# A helical minibinder against a response regulator receiver protein

The starting design is an 86-residue helical minibinder that lays its first two helices against the target, a response regulator receiver protein from Chitinophagaceae, or possibly one domain of it. All structures and binding outcomes here are computed predictions, not assay measurements.

Target: MSILRILLAEDDDDDREMFCTFLAGRNDVELFACVENGLEAIDALAAIISSDKLPDMILLDQNMPKQNGLQTLKILKENPVYAAIPVFIYSTYADGALRERSLQAGAISVFSKPFTMQGYNEMLESMLSAMHRSSFDKNIL

Starting design: MSKEEFKKFEDRMAREIKKVYEQQKKKEEEGLSKEYFKELKENIEELYKIWKEVYKAFRKGKKSVYRLAEKAKRQLERIKEMLRSH

Here is the predicted structure of the unmutated complex.
Amino acid sequence: MSILRILLAEDDDDDREMFCTFLAGRNDVELFACVENGLEAIDALAAIISSDKLPDMILLDQNMPKQNGLQTLKILKENPVYAAIPVFIYSTYADGALRERSLQAGAISVFSKPFTMQGYNEMLESMLSAMHRSSFDKNIL
Amino acid sequence: MSKEEFKKFEDRMAREIKKVYEQQKKKEEEGLSKEYFKELKENIEELYKIWKEVYKAFRKGKKSVYRLAEKAKRQLERIKEMLRSH
């Protein structure tokens, strides 16, 4: 697949705009959807009829109303249809407790929210690198 | 503010923010109080908020970008002072 699709769950309008501005400068990744909380992320996935149309990765803000990032991660990993999708969490303040609990629940990585376009680029490159490892693992069976 | 001037400011802030996050992780190993980390978290979140306003002001060509950039620098210094404690 030449263009990868990201589902972003982020409740802050400015943070969504920053991420969208960052992605506009890339040719290898695009938004699958941009939702405002974990419940909307689940709803967006449930609207997908064909598994071929699921996102390639999911990025969750930890701090969202109604259903936070960690809660959403657990629901995704408990559902066999979505469990194989790589999930990442980011937060303006990613402490050790969040990192530990998120990794235990099946997140690939946990990031501190970037302030700059360079920071977003570094985060995305880390996500893409992890995607290659995850895809390789699936192929091995 | 020119694109060149903003790029230099952005690059400097990016380096400083990386150092802040690295030091935050080291501080977690020092057994400091929950109150310390609550305050540190609040100050980092405030810097992030100010930075978003700097970015918006720059993109709109507003002169307020200069005042907001100084505000971001002051907030960064507050965080750095907190991180100097043992």

Binder I17, Y21, L47, Y48 and W51 gather around target F115, while binder Q24, L40, K41 and I44 surround target Y93. Binder K52 and K56 form salt bridges with an acidic patch made of target D12, D14 and D15, and binder K18 pairs with target E122. Edits always name binder residues.

Variant 1. The edits are A14→L, E28→R and K52→A. A14 grazes target T116, E28 bonds to target R99 and the G96 backbone, and K52 bridges target D12 and D15. Predicted affinity is much weaker than for the starting design, which remains the running best. No reliable binding arrangement emerges. Alanine cannot pair with aspartates, and arginine would face the like charge of target R99, so either edit could be responsible.

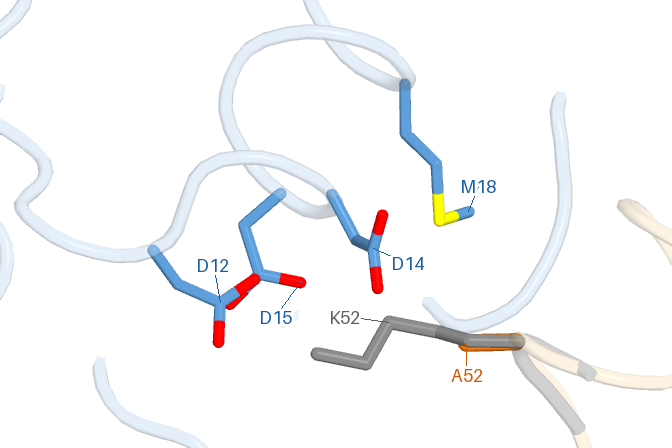
K52→A near target D12, D14, D15 and M18, overlaid on the earlier pose, with the old side chain gray, the new one orange and target residues blue. In every panel, a dashed line is a polar contact in that particular model; the text goes by what most predictions agree on, which may be fewer bonds.

Variant 2. The edits are Y21→R, Y48→M and R59→K. Y21 hydrogen-bonds to the target backbone at T92 and K113, Y48 to target D15, and R59 brushes target T21. This variant is expected to bind more strongly and becomes the running best. R21 keeps the tyrosine's contacts, M48 lies against target T92, K113 and F115 without the D15 bond, and K59 has no steady partner. Binder E45 now meets target T92. Arginine may suit the backbone carbonyls better, though no edit is isolated.

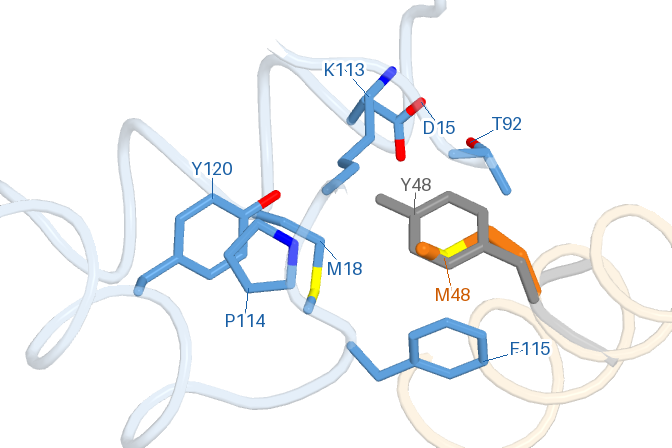
Y48→M among target D15, T92, K113 and F115.

Variant 3. The edits are F37→M, Y55→P and K56→I. F37 and Y55 lightly touch target Y93 and M117, respectively, and K56 pairs with target D14. Predicted recognition of the target is far poorer, and the binder has no dependable placement. Proline probably disturbs helix 2, while isoleucine removes a charge facing the acidic patch.

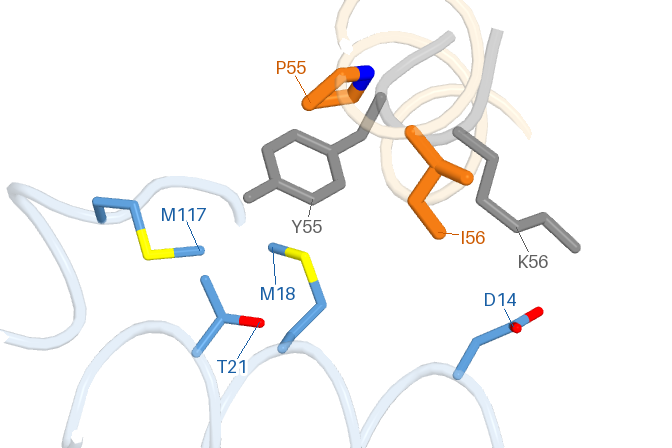
K56→I and Y55→P near target D14, M18, T21 and M117, overlaid on the earlier pose.

Variant 4. The edits are E28→T, M48→L and K52→H. E28 contacts target D95 and G96, M48 rests on target T92, K113 and F115, and K52 bridges target D12 and D15. Together they sharply weaken predicted affinity, leaving no credible complex. Histidine is shorter than lysine and mostly neutral, so lost salt bridges are a plausible cause, although the other edits may contribute.

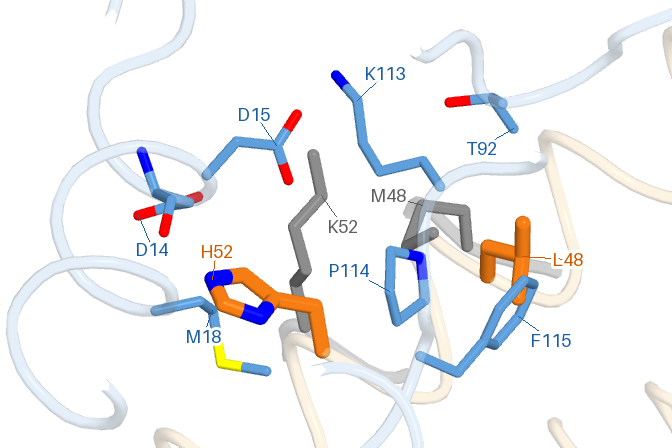
K52→H and M48→L near target D14, D15, T92 and F115, overlaid on the earlier pose.

Variant 5. The edits are M13→L, A14→G and Y55→F. M13 has no steady partner, while A14 and Y55 skim target T116 and M117, respectively. The variant is predicted to bind more strongly and becomes the running best. L13 reaches target F115, F55 packs against target M18 and M117, and G14 still only grazes T116. Binder E10 gains a bond to the target M117 backbone, K18 regains target E122, and K52 touches target M18. Fuller nonpolar packing is the likely benefit of the set.

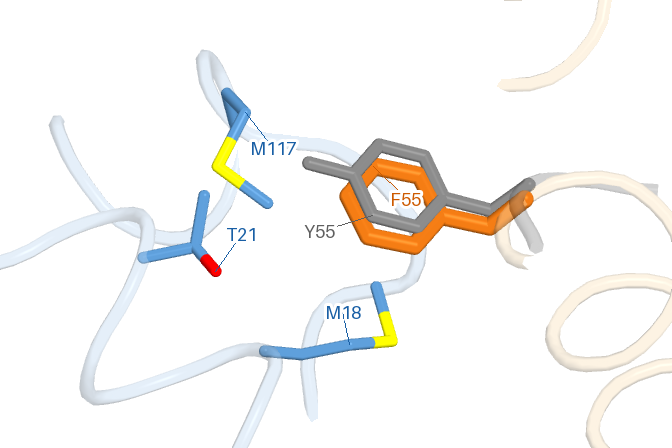
Y55→F beside target M18, T21 and M117.

Variant 6. The edits are L13→M, Q24→Y and F37→L. L13 packs against target F115, Q24 lies on target Y93 and bonds to the A94 backbone, and F37 brushes Y93. Modelled recognition is far poorer. The binder shifts and none of the new residues holds a contact. Binder F55 picks up target T21, but K18 loses its salt bridge and R21 loses target T92 and S112. Tyrosine may be too bulky for the glutamine's site.

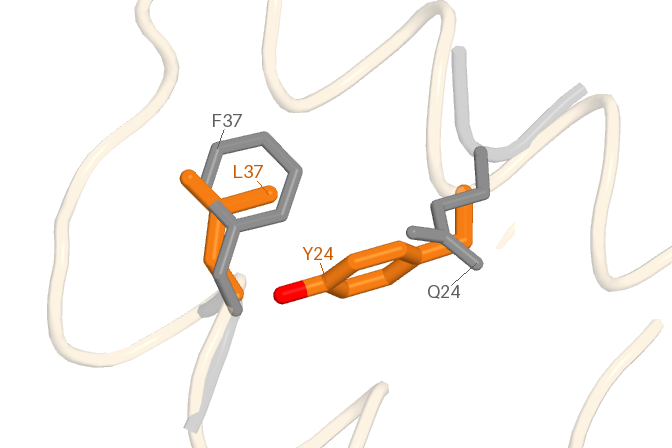
Q24→Y and F37→L, with the old binder overlaid on the new pose and no target residue near enough to draw.

Variant 7. The edits are E10→R, K41→R and K56→P. E10 touches target T116 and bonds to the M117 backbone, K41 lies against target Y93, and K56 pairs with target D14. Predicted affinity drops steeply, with no trustworthy pose. Arginine probably cannot replace glutamate as a backbone hydrogen-bond acceptor, and proline both removes a salt bridge and strains the helix.

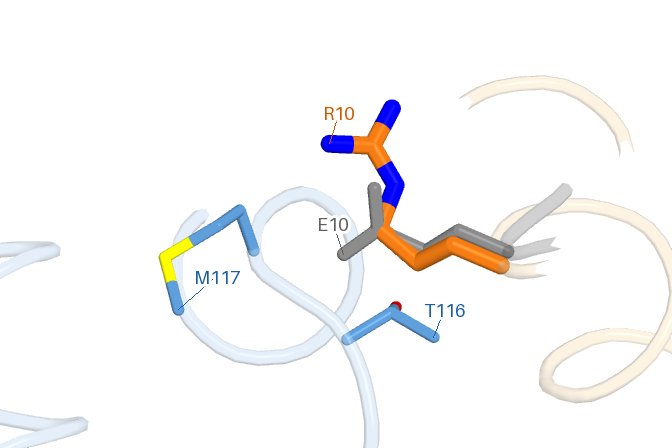
E10→R near target T116 and M117, overlaid on the earlier pose.

Variant 8. The edits are Q24→L, E45→N and F55→V. Q24 contacts target Y93 and A94, E45 target T92, and F55 target M18 and M117. This variant is expected to bind much more weakly than the running best. L24 keeps Y93 but loses the backbone bond, N45 keeps T92, and V55 appears too short to reach the methionines. Binder E28 trades its bond to target G96 for one to Y93, while L13 and L40 lose their packing. The fit seems to loosen at both ends.

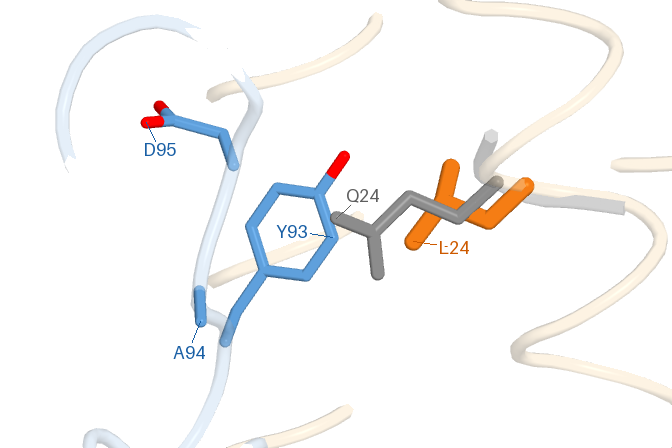
Q24→L beside target Y93, A94 and D95.

Variant 9. The edits are G14→A, K18→E and M48→Y. G14 skims target T116, K18 pairs with target E122, and M48 packs against target T92, K113 and F115. Predicted recognition is poorer. A14 changes little, and Y48 adds hydrogen bonds to target D15 and Y120, but E18 has no partner and binder R21 leaves target F115. The lost salt bridge may outweigh the new bonds.

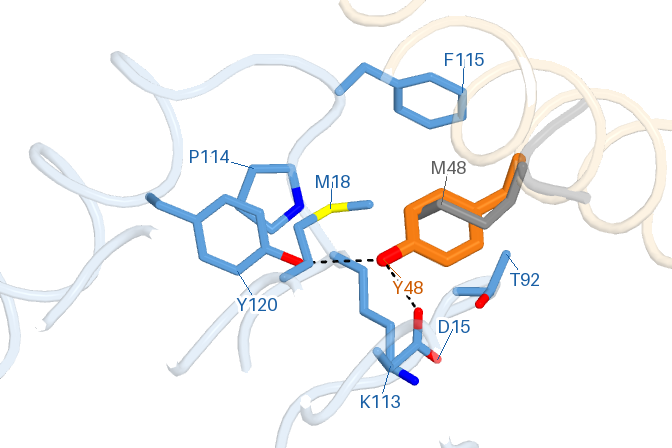
M48→Y among target D15, T92, K113, F115 and Y120.

Variant 10. The edits are R21→E, E45→L and K52→S. R21 bonds to the target backbone at T92 and K113, E45 touches T92, and K52 bridges target D12 and D15. The combination greatly weakens predicted affinity, and no convincing complex forms. Glutamate cannot donate hydrogen bonds to carbonyls and serine is short and uncharged, so two polar anchors probably go at once.

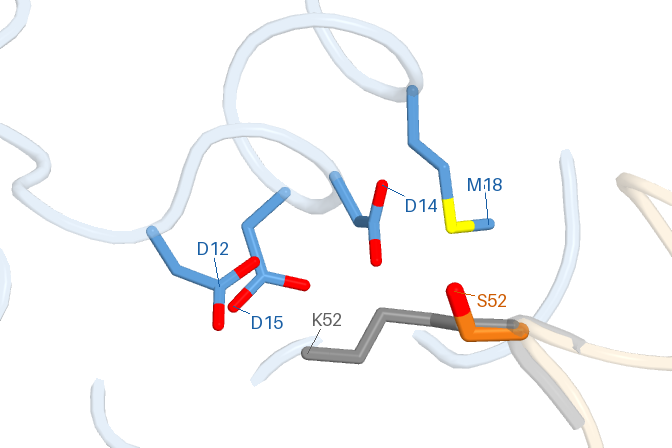
K52→S near target D12, D14, D15 and M18, overlaid on the earlier pose.

Variant 11. The edits are I17→W, E28→Y and W51→F. I17 and W51 flank target F115, with W51 also bonding to its backbone, and E28 meets target D95 and G96. Binding is expected to be far weaker, and the binder's position is uncertain. Phenylalanine lacks tryptophan's hydrogen-bonding NH, and a large ring at position 17 may crowd target F115.

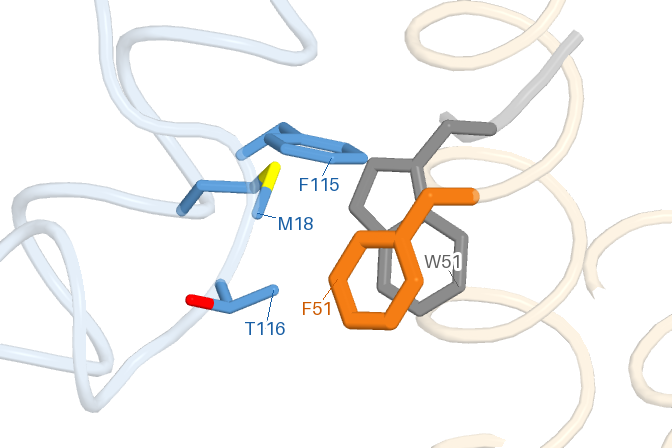
W51→F with target M18, F115 and T116.

Variant 12. The edits are Q24→I, K41→S and K56→N. Q24 and K41 lie against target Y93, Q24 also bonds to the target A94 backbone, and K56 pairs with target D14. Computed recognition is far poorer. I24 and S41 still touch Y93, but the backbone bond is gone, and N56 offers D14 only a neutral hydrogen bond. Binder L13, E28 and L40 lose the same contacts as in variant 8, suggesting that Q24 helps seat the binder.

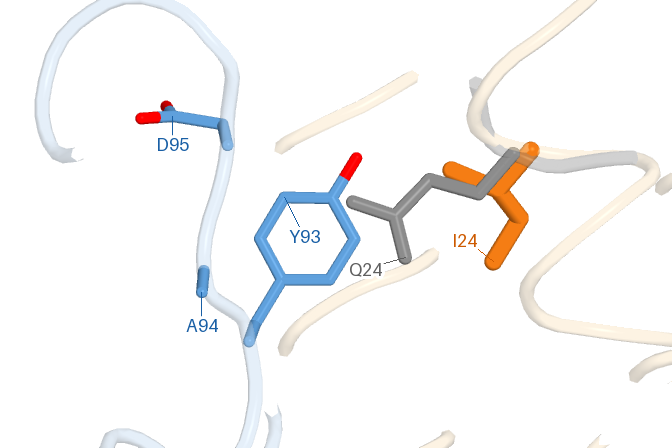
Q24→I beside target Y93, A94 and D95.

Variant 13. The edits are I17→V, E28→L and F55→L. I17 packs against target F115, E28 bonds to the target G96 backbone, and F55 covers target M18 and M117. Predicted affinity falls a long way, with no reliable placement. Two nonpolar side chains shrink and a hydrogen bond becomes impossible, and these losses may add up.

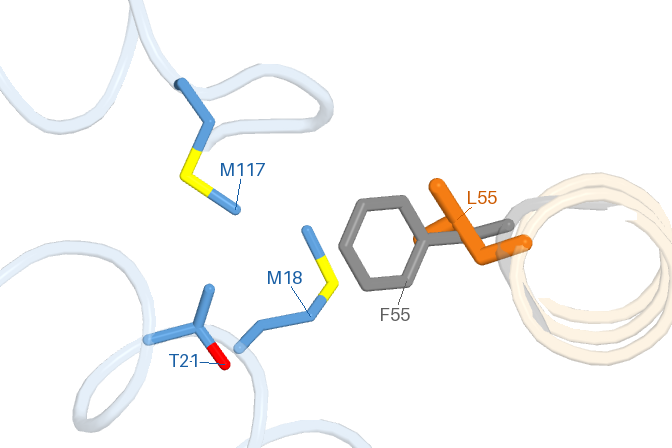
F55→L with target M18, T21 and M117.

Variant 14. The edits are M48→R, K59→R and K63→P. M48 rests on target T92, K113 and F115, K59 by now pairs with target E17, and K63, in helix 3, has no steady target contact. Binding is expected to be on par with the running best, which is kept. R48 retains the packing and adds a salt bridge to target D15 and bonds to target Y120 and the P114 backbone. R59 keeps E17, P63 makes no contact, and binder K56 packs less against target D14. The contacts do not explain why the extra bonds bring no gain.

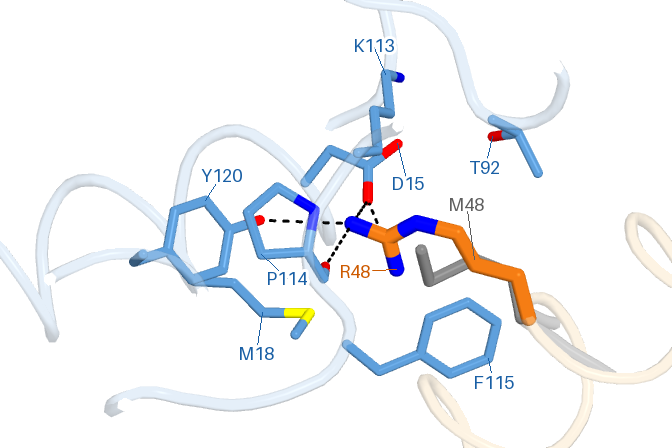
M48→R among target D15, T92, K113, P114, F115 and Y120.

Variant 15. The edits are L13→Y, R21→N and K52→P. L13 and R21 touch target F115, R21 also bonds to the target T92 and K113 backbone, and K52 bridges target D12 and D15. Predicted recognition is much poorer. Y13 only grazes F115, N21 only grazes target S112, and P52 merely rests on target D14. Binder K25 gains contact with target R99, while K56 loses packing on D14. Asparagine and proline probably cannot supply the reach and charge they replace.

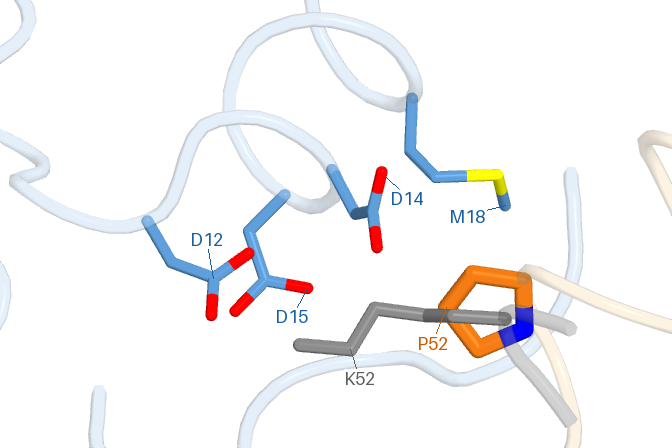
K52→P beside target D12, D14, D15 and M18.

Variant 16. The edits are L47→Y, M48→P and K56→F. L47 and M48 both pack against target F115, and K56 pairs with target D14. The set weakens predicted affinity severely and yields no dependable pose. A mid-helix proline and a larger neighbor probably distort the seat for F115, while phenylalanine offers the aspartate no charge.

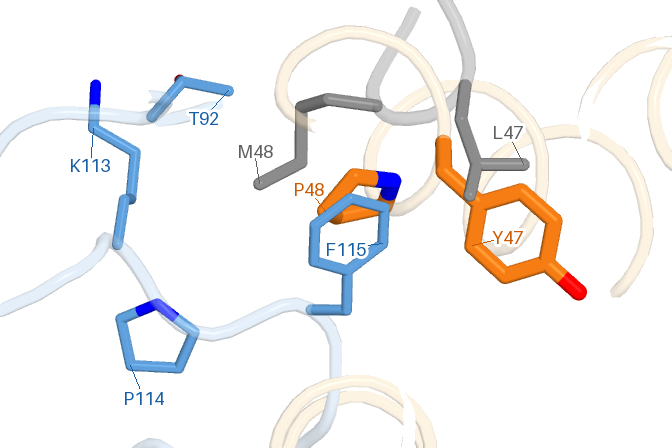
M48→P and L47→Y near target T92, K113, P114 and F115, overlaid on the earlier pose.

Variant 17. The edits are K18→E, F37→Q and K59→V. K18 and K59 pair with target E122 and E17, respectively, and F37 brushes target Y93. This variant is expected to bind more weakly than the running best. E18 sits near the like charge of E122, Q37 skims target Y93 and D95, V59 has no partner, and binder L13 leaves target F115. Variant 9 shares K18→E, which points toward that charge reversal without isolating it.

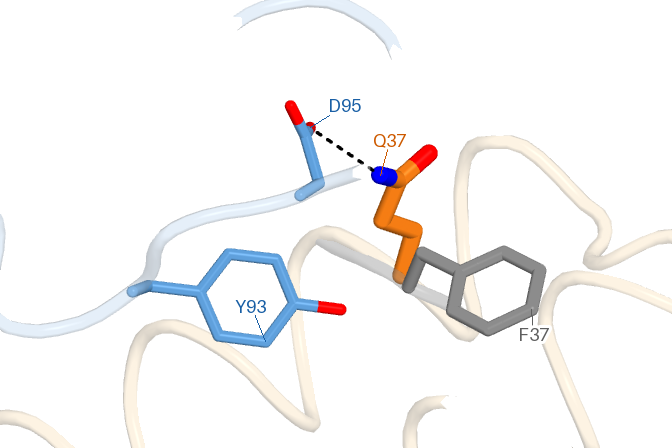
F37→Q beside target Y93 and D95.

Variant 18. The edits are M48→Y, F55→Y and K59→R, all returns to starting residues. M48 touches target T92, K113 and F115, F55 target M18 and M117, and K59 target E17. Predicted recognition is about the same, and the running best is kept. All three keep those contacts and Y48 bonds to target D15, though binder L40 and K52 lose some packing. This suggests that the earlier gains owe more to R21, L13 or G14, and that Y48 is not the main liability in variant 9.

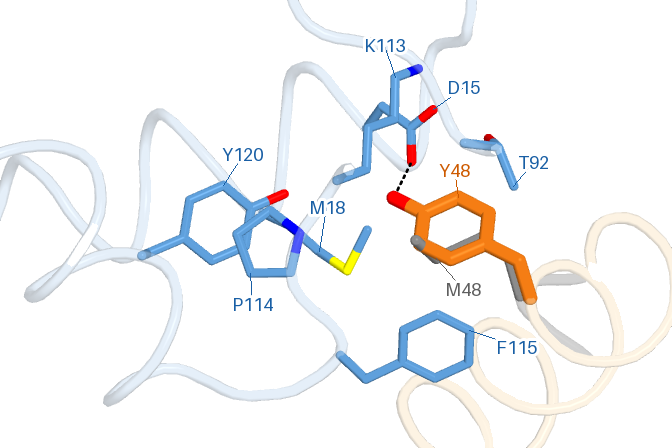
M48→Y with target D15, T92, K113, F115 and Y120.

The overall best is variant 5, carrying M13→L, A14→G, Y21→R, Y48→M, Y55→F and R59→K. It is predicted to bind far better than the starting design, with a confidently modelled interface.

Final design: MSKEEFKKFEDRLGREIKKVREQQKKKEEEGLSKEYFKELKENIEELMKIWKEVFKAFKKGKKSVYRLAEKAKRQLERIKEMLRSH

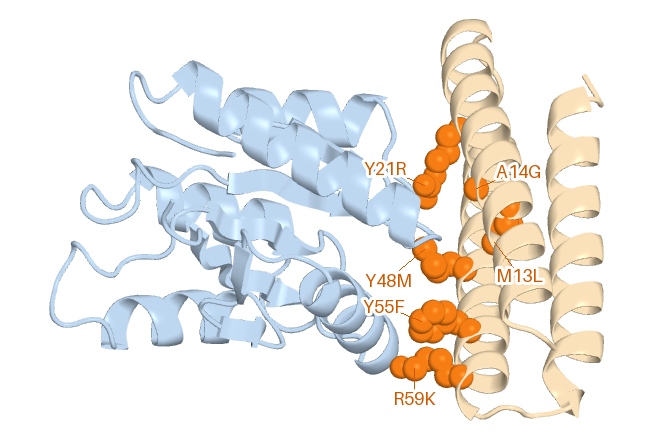
The whole final complex, with the target pale blue, the binder pale orange and side chains that differ from the start as orange spheres.

Because every variant changes three residues, preferences at single positions are inferences. The predictions favor a close nonpolar seat for target F115, built from binder L13, I17, L47 and W51, with the tryptophan also bonding to the backbone. Binder position 48 accepts methionine, tyrosine or arginine, all able to reach along target T92, K113 and F115. Position 55 favors an aromatic ring, phenylalanine or tyrosine, over target M18 and M117. Binder L40, K41 and I44 cover target Y93.

Around this packing, the predictions favor side chains that hydrogen-bond to the target's backbone: binder R21 to T92 and K113, Q24 to A94, E28 to G96 and E10 to M117. They also favor positive charges opposite the target's acids, with binder K52 and K56 at D12, D14 and D15, K18 at E122, and lysine or arginine at position 59 facing E17.

The changes to avoid, by these predictions, are removing or reversing those charges, replacing Q24 or E28 with nonpolar or aromatic residues, shrinking the ring at position 55, and putting proline in the binding stretch of helix 2. Extra polar bonds at position 48 bring no predicted gain in the combinations tried.